Student: What chemical problem does this site pose for a nanobody?

Tutor: The target, an excisionase-family DNA-binding protein from Bacteroidales, presents helices and loops where tyrosines and aliphatic side chains mingle with exposed backbone and charges of both signs. A binder must cover the greasy parts while satisfying the polar ones. Every structure and outcome here is computed, with nothing measured in a laboratory.

Student: The target sequence is: MTNLFLQGLSLDDLSSTIKSIVADEMKNALTTLTDSLPKDTTPEYLTRKETAEMLGVSLPTLHSYVKKGYLPAHRVGEKTVRFKREDVENALNAVEPIKYRRA

The starting nanobody, our first reference, is: QVQLQESGGGLVQAGGSLRLSCAASGSISHPFAWGWYRQAPGKEREFVAAINFLGRTKYADSVKGRFTISRDNAKNTVYLQMNSLKPEDTAVYYCAVREAGSRSFSYWGQGTQVTVSS

Predicted starting complex, target first:
């Protein structure tokens, strides 16, 4: 077993070791905090499949919701449809007929 | 054009129950959400309960566990079952609806009086 005594360490070596330990602990803490927050890297736009999974409905039902105007759909090109995450989350969470607006 | 009419209000003793109904006249093509609000004399109108097209519900803390919102899409009607009523629930109750595709457009009913005596 390698001897782990501080004997023979320079102040620079100790400082470098402490910095490495602090950096590792900060990285771990940041990772934990990031996992507990809404991800900034989550897509602002969702596919049809992702949207249907979030709402808990079938793709034909999602299509019906779009036709009825329950959710805005954003066409990208001729064949691609996307949904804003905000709109999908609002359908799940913002149930009031009259929306609150911040002053 | 859409008109909303509330019914089922009245006088009831504390601890009692009432069921409010709100029926739409005219055609609401695709209601996004229905809600109940109330206004006591001298106070601002406050949110009570809502239900959206997914069936998701929300309640004010003051009524949670006592009031239940439901809807009948076939009849374009929303209901508010009010149990364990308290004098503090005394107010005019208003129904509101928002159509799909409208971000800020809502319809209001005329209101129905609910009075809870001690």

Numbering is sequential along each chain, without an antibody scheme, and all substitutions are in the binder. True or false: combining asparagine 52 to arginine, leucine 54 to proline and alanine 100 to serine weakens predicted binding.

Tutor: True, and severely; the model cannot place this variant reliably. In the reference's CDR2 loop, Asn52 hydrogen-bonds to the backbone of target Ala91, and Leu54 rests against target Tyr65, Ala91 and Leu92. In CDR3, Ala100 meets target Gly69 and Tyr70. Arginine may be too long, or proline may distort the loop, but their effects cannot be separated.

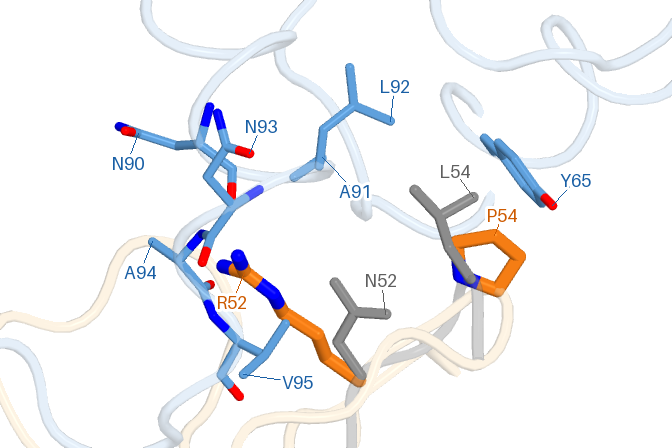
Asparagine 52 to arginine and leucine 54 to proline, overlaid on the earlier pose near target Tyr65, Ala91 and Leu92, with old side chains gray, new ones orange and target residues blue. The close-ups each come from a single predicted structure, whose polar contacts are dashed; the discussion ignores those that don't recur across predictions.

Student: If the binder carries lysine 58 to methionine, alanine 100 to leucine and glycine 101 to serine, is it predicted to bind more strongly?

Tutor: No, predicted binding is far weaker, with no trustworthy pose. Methionine cannot keep binder Lys58's salt bridge to target Glu96. Binder Gly101 makes a backbone hydrogen bond with target Gly69, so larger residues at 100 and 101 might crowd that close approach.

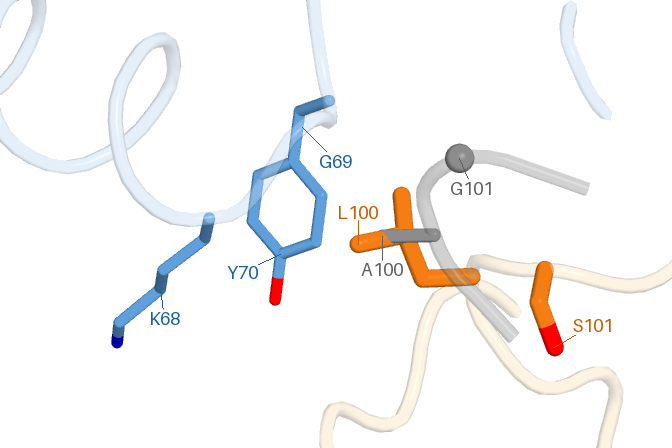
Alanine 100 to leucine and glycine 101 to serine beside target Lys68, Gly69 and Tyr70.

Student: Would isoleucine 51 to phenylalanine make predicted binding weaker or stronger?

Tutor: Weaker, the prediction says. Neither side chain steadily touches the target, yet binder framework residues Tyr37 and Phe47 lose their packing on target Ile98 and Glu96, respectively. The larger ring may disturb the binding face indirectly.

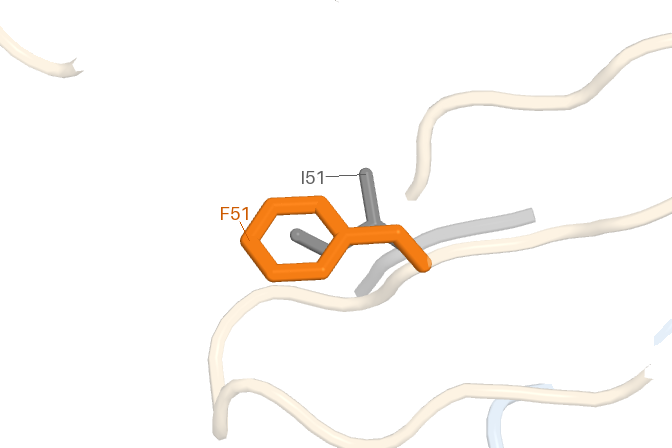
Isoleucine 51 to phenylalanine, with no target residue near enough to draw.

Student: True or false: the variant with arginine 98 to glutamate, arginine 103 to proline and serine 106 to alanine is predicted to bind less tightly than the reference.

Tutor: False; it is predicted to bind more tightly and becomes the reference. Binder Arg98 lies against target Pro97, close to the similarly charged target Lys99. Glutamate plausibly relieves that repulsion, though here it only grazes target Pro97 and Ile98. Binder position 103 stays clear, while Ala106 gives up serine's hydrogen bond to the target Pro97 backbone. Binder Ala50 replaces Tyr37 against that proline, and the Lys58 salt bridge disappears. No single substitution can take the credit.

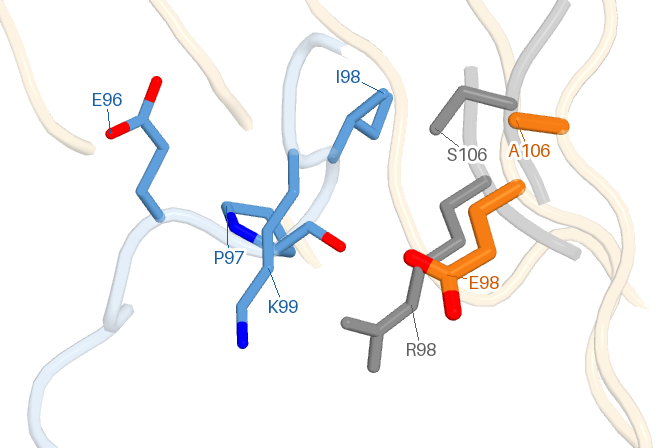
Arginine 98 to glutamate and serine 106 to alanine near target Pro97, Ile98 and Lys99.

Student: If the binder carries alanine 50 to leucine, does predicted binding get stronger?

Tutor: Yes, and this variant becomes the reference. At the base of CDR2, alanine touches target Pro97, whereas leucine reaches target Ala94, probably filling space beside that loop. In this design, binder Glu98 forms a salt bridge with target Lys99 and a backbone hydrogen bond with target Tyr100. Binder Ala106 leans on that tyrosine, and binder Tyr37 hydrogen-bonds to target Glu96.

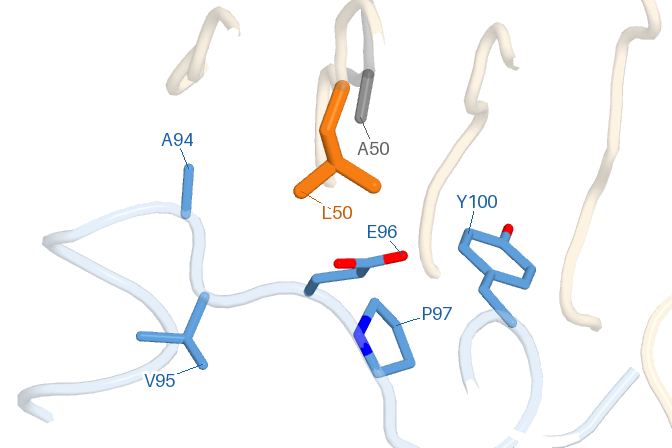
Alanine 50 to leucine beside target Ala94, Val95, Glu96 and Pro97.

Student: Would phenylalanine 53 to leucine, valine 97 to leucine and serine 102 to glutamate together make predicted binding weaker or stronger?

Tutor: Much weaker, by prediction, and no dependable pose emerges. Binder Phe53 lies against target Tyr65, Tyr70 and Ala91, a patch that leucine may cover less well. Binder Val97 and Ser102 only brush target Tyr100 and Lys99, but either substitution could also contribute.

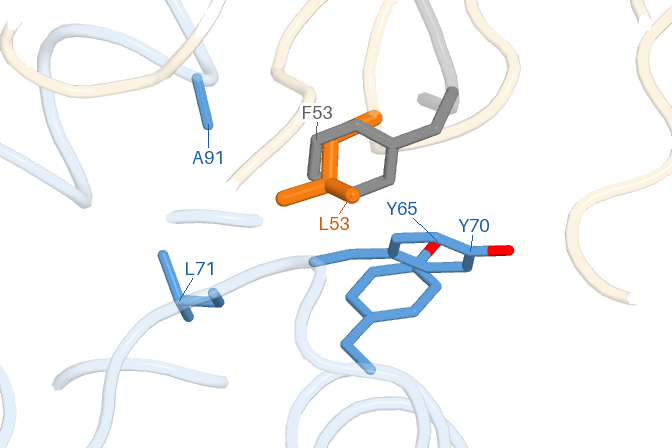
Phenylalanine 53 to leucine among target Tyr65, Tyr70, Leu71 and Ala91.

Student: True or false: phenylalanine 53 to tyrosine loosens predicted binding.

Tutor: True. The new ring meets the same target residues, Tyr65, Tyr70 and Ala91, so the contacts do not explain the loss. Perhaps the hydroxyl sheds water without finding a hydrogen-bond partner.

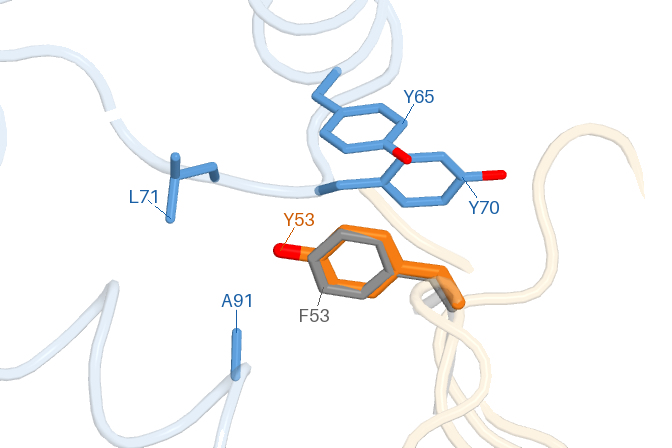
Phenylalanine 53 to tyrosine among target Tyr65, Tyr70, Leu71 and Ala91.

Student: If the binder carries proline 103 to glutamine, is binding expected to strengthen?

Tutor: No, predicted binding stays about the same, so the reference keeps proline. Proline has no steady target contact, and glutamine merely skims target Lys99. Proline's rigidity therefore seems unimportant at this CDR3 position.

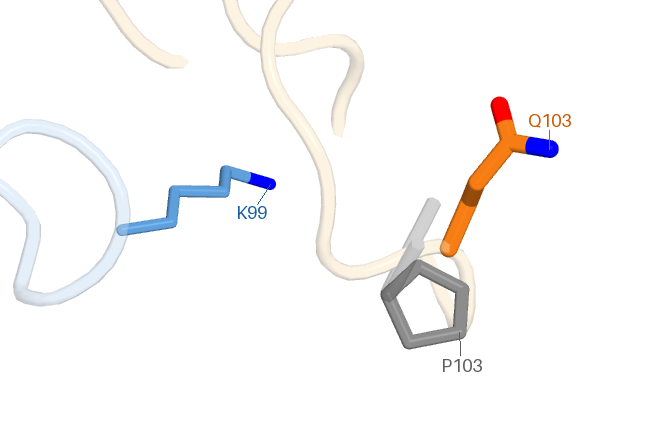
Proline 103 to glutamine near target Lys99.

Student: Would arginine 56 to methionine, threonine 57 to phenylalanine and alanine 96 to tyrosine give weaker or stronger computed binding?

Tutor: Far weaker is the prediction, with the pose left uncertain. Binder Arg56 packs against target Leu92 and hydrogen-bonds to its backbone, a bond methionine's side chain cannot donate. Binder Thr57 and Ala96 sit at the fringes of target Ala94 and Tyr100, where large rings might not fit.

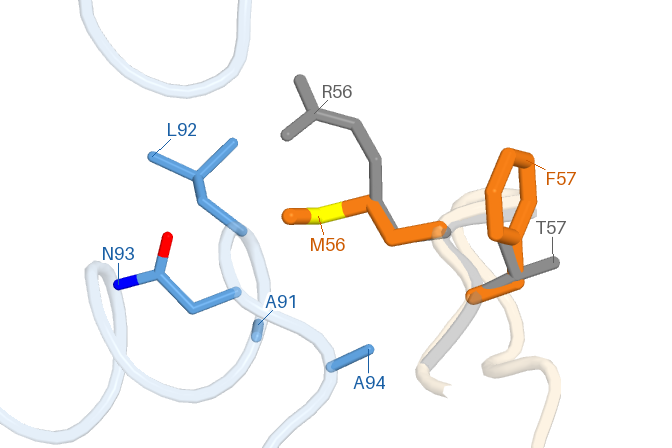
Arginine 56 to methionine and threonine 57 to phenylalanine, overlaid on the earlier pose near target Leu92, Asn93 and Ala94.

Student: True or false: leucine 50 to alanine, glutamate 98 to arginine and alanine 106 to serine together lower predicted affinity.

Tutor: True, by a wide margin. These restore starting residues, and the pose shifts. Binder Ala50 meets target Val95 instead of Ala94, Arg98 cannot keep the salt bridge to target Lys99, and Ser106 leaves target Tyr100. Binder Tyr37 and Arg56 also lose their hydrogen bonds to the target, suggesting that these contacts depend on one another.

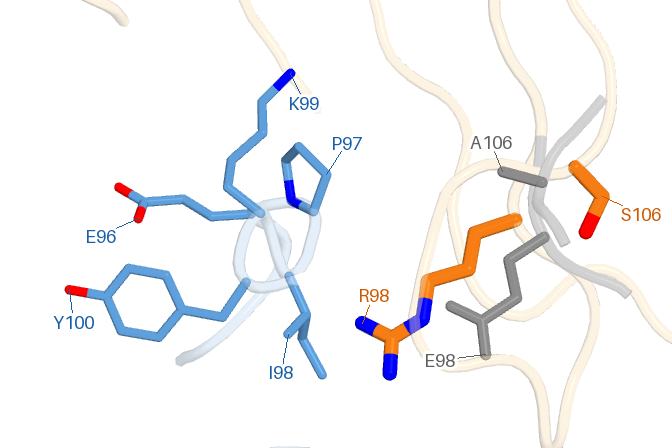
Glutamate 98 to arginine and alanine 106 to serine near target Pro97, Lys99 and Tyr100.

Student: If the binder carries leucine 54 to phenylalanine, glutamate 99 to leucine and serine 102 to threonine, does predicted binding improve?

Tutor: No, it falls sharply, and the model finds no convincing placement. Binder Glu99 and Ser102 have little or no target contact, whereas Leu54 nestles against target Tyr65, Ala91 and Leu92. A ring may overfill that space, though it is not tested alone.

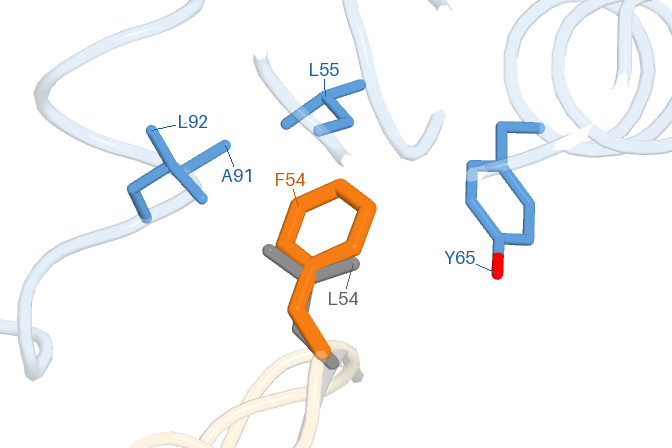
Leucine 54 to phenylalanine near target Leu55, Tyr65, Ala91 and Leu92.

Student: Would the arginine 56 to phenylalanine variant have weaker or stronger predicted binding than the reference?

Tutor: Much weaker, as modelled. The ring still touches target Leu92 but cannot hydrogen-bond to its backbone. Binder Leu54 also loses that leucine, and binder Tyr37 stops packing against target Glu96. Hydrophobic contact alone seems insufficient at position 56.

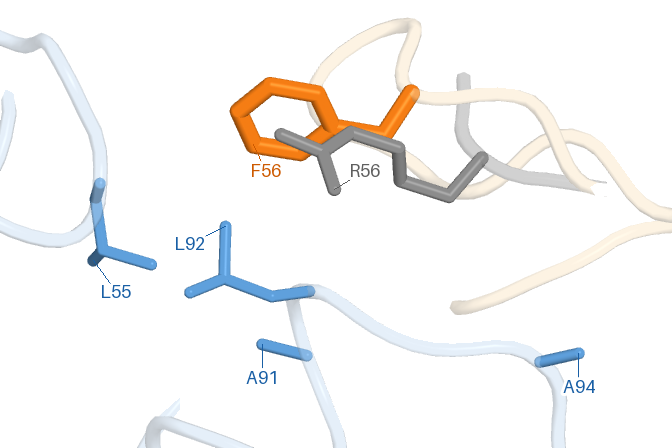
Arginine 56 to phenylalanine beside target Ala91, Leu92 and Ala94.

Student: True or false: valine 97 to isoleucine reduces predicted binding.

Tutor: True, and greatly. Binder Val97 only grazes target Tyr100, and isoleucine makes no steady contact. The pose moves, and binder Tyr37 loses its packing against target Glu96. So slight a contact hardly explains the drop; the extra carbon may disturb the base of CDR3.

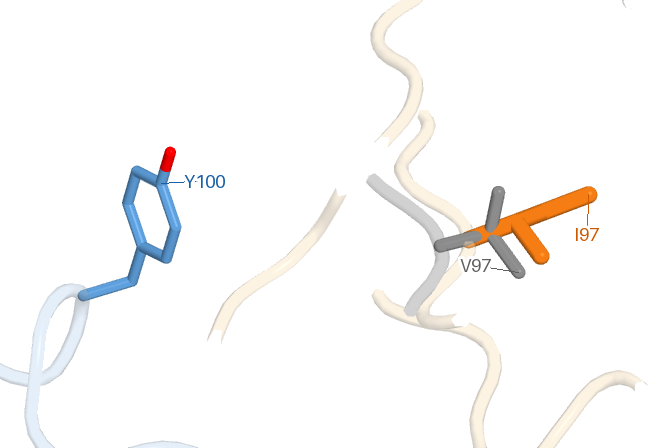
Valine 97 to isoleucine near target Tyr100.

Student: If the binder carries leucine 50 to alanine, leucine 54 to isoleucine and serine 102 to aspartate, is stronger binding expected?

Tutor: No, far weaker binding is expected. Binder Ile54 keeps leucine's partners, Asp102 stays off the target, and Ala50 trades target Ala94 for Val95. Binder Tyr37 and Phe47 both release target Glu96, with Tyr37 moving to target Pro97 and the Ile98 backbone. Losing Leu50 probably contributes, given its benefit alone.

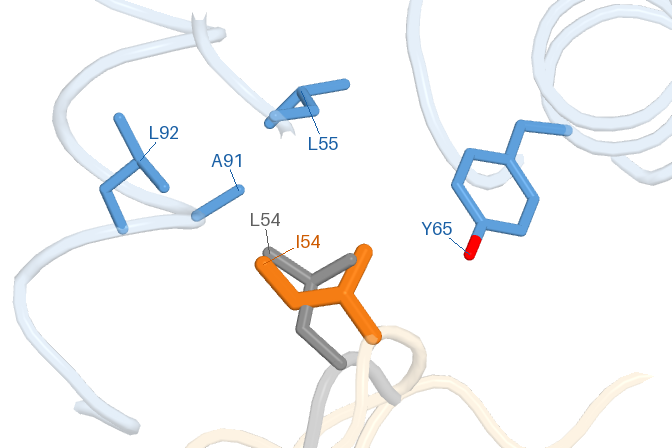
Leucine 54 to isoleucine near target Leu55, Tyr65, Ala91 and Leu92.

Student: Would leucine 50 to alanine, glutamate 98 to lysine and alanine 106 to serine weaken or strengthen predicted binding?

Tutor: Weaken it greatly, the prediction says. Binder Lys98 and Ser106 make no steady target contact, and Ala50 again meets target Val95. The pose shifts, bringing binder Phe47 onto target Pro97 but parting binder Tyr37 from target Glu96 and binder Leu54 from target Leu92. Repulsion from target Lys99 would fit both lysine and arginine at position 98, though neither is isolated.

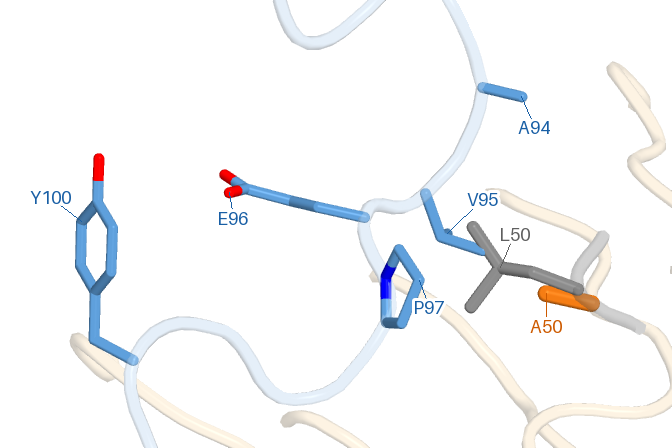
Leucine 50 to alanine beside target Ala94, Val95, Glu96 and Pro97.

Student: True or false: histidine 30 to glutamine, tryptophan 34 to isoleucine and lysine 58 to valine together weaken predicted binding.

Tutor: True, markedly, and no reliable pose remains. In the reference, CDR1's His30 lies against target Lys68 and Tyr70, and binder Lys58 against target Ala94. Binder Trp34 has no steady target contact but may support the fold. Any of these losses could matter.

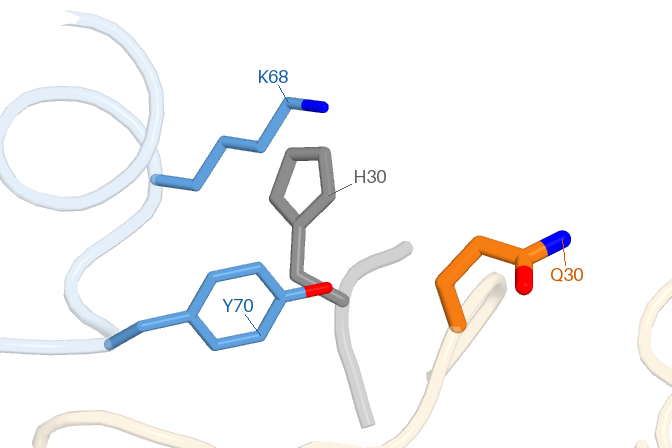
Histidine 30 to glutamine, overlaid on the earlier pose near target Lys68 and Tyr70.

Student: If the binder carries proline 31 to methionine, does predicted binding get stronger?

Tutor: No, it gets much weaker, and the model cannot settle on a pose. Binder Pro31 only brushes target Tyr70, which explains little. Its ring restricts the backbone, so it may hold neighboring His30 and Phe32 against that tyrosine.

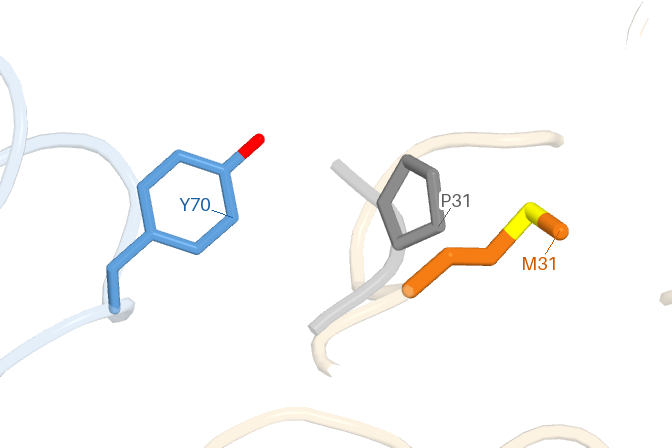
Proline 31 to methionine, overlaid on the earlier pose near target Tyr70.

Student: Which design comes out best overall?

Tutor: The one carrying alanine 50 to leucine, arginine 98 to glutamate, arginine 103 to proline and serine 106 to alanine. Its predicted binding is far better than the start's, although confidence in the interface is moderate.

Its sequence is: QVQLQESGGGLVQAGGSLRLSCAASGSISHPFAWGWYRQAPGKEREFVALINFLGRTKYADSVKGRFTISRDNAKNTVYLQMNSLKPEDTAVYYCAVEEAGSPSFAYWGQGTQVTVSS

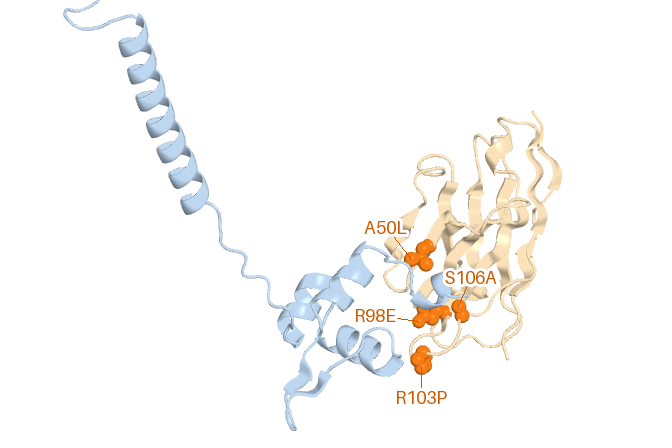
The whole final complex, with the target pale blue, the binder pale orange and side chains that differ from the start as orange spheres.

Student: So what does this target want from a binder?

Tutor: The predictions favor hydrophobic cover combined with hydrogen bonds to the target's backbone. Binder Phe53 and Leu54 cover the patch around target Tyr65 and Ala91, flanked by Asn52 and Arg56 bonding to the backbone of target Ala91 and Leu92. Around target Gly69 and Tyr70, the best design keeps His30, Phe32 and the small Ala100 and Gly101.

Further along, the predictions favor leucine at binder position 50 against target Ala94, with binder Tyr37 and Phe47 on target Glu96. Glutamate at binder 98 opposite target Lys99 and alanine at 106 against target Tyr100 are favored too, though only tested in combinations. Position 103 accepts proline or glutamine.

They argue against a hydroxyl on the binder's ring at 53, phenylalanine in place of the hydrogen-bond donor at 56 and, less certainly, positive charge at 98. They also favor keeping binder Pro31, Ile51 and Val97, where the single substitutions tried weaken predicted binding even though these residues scarcely meet the target.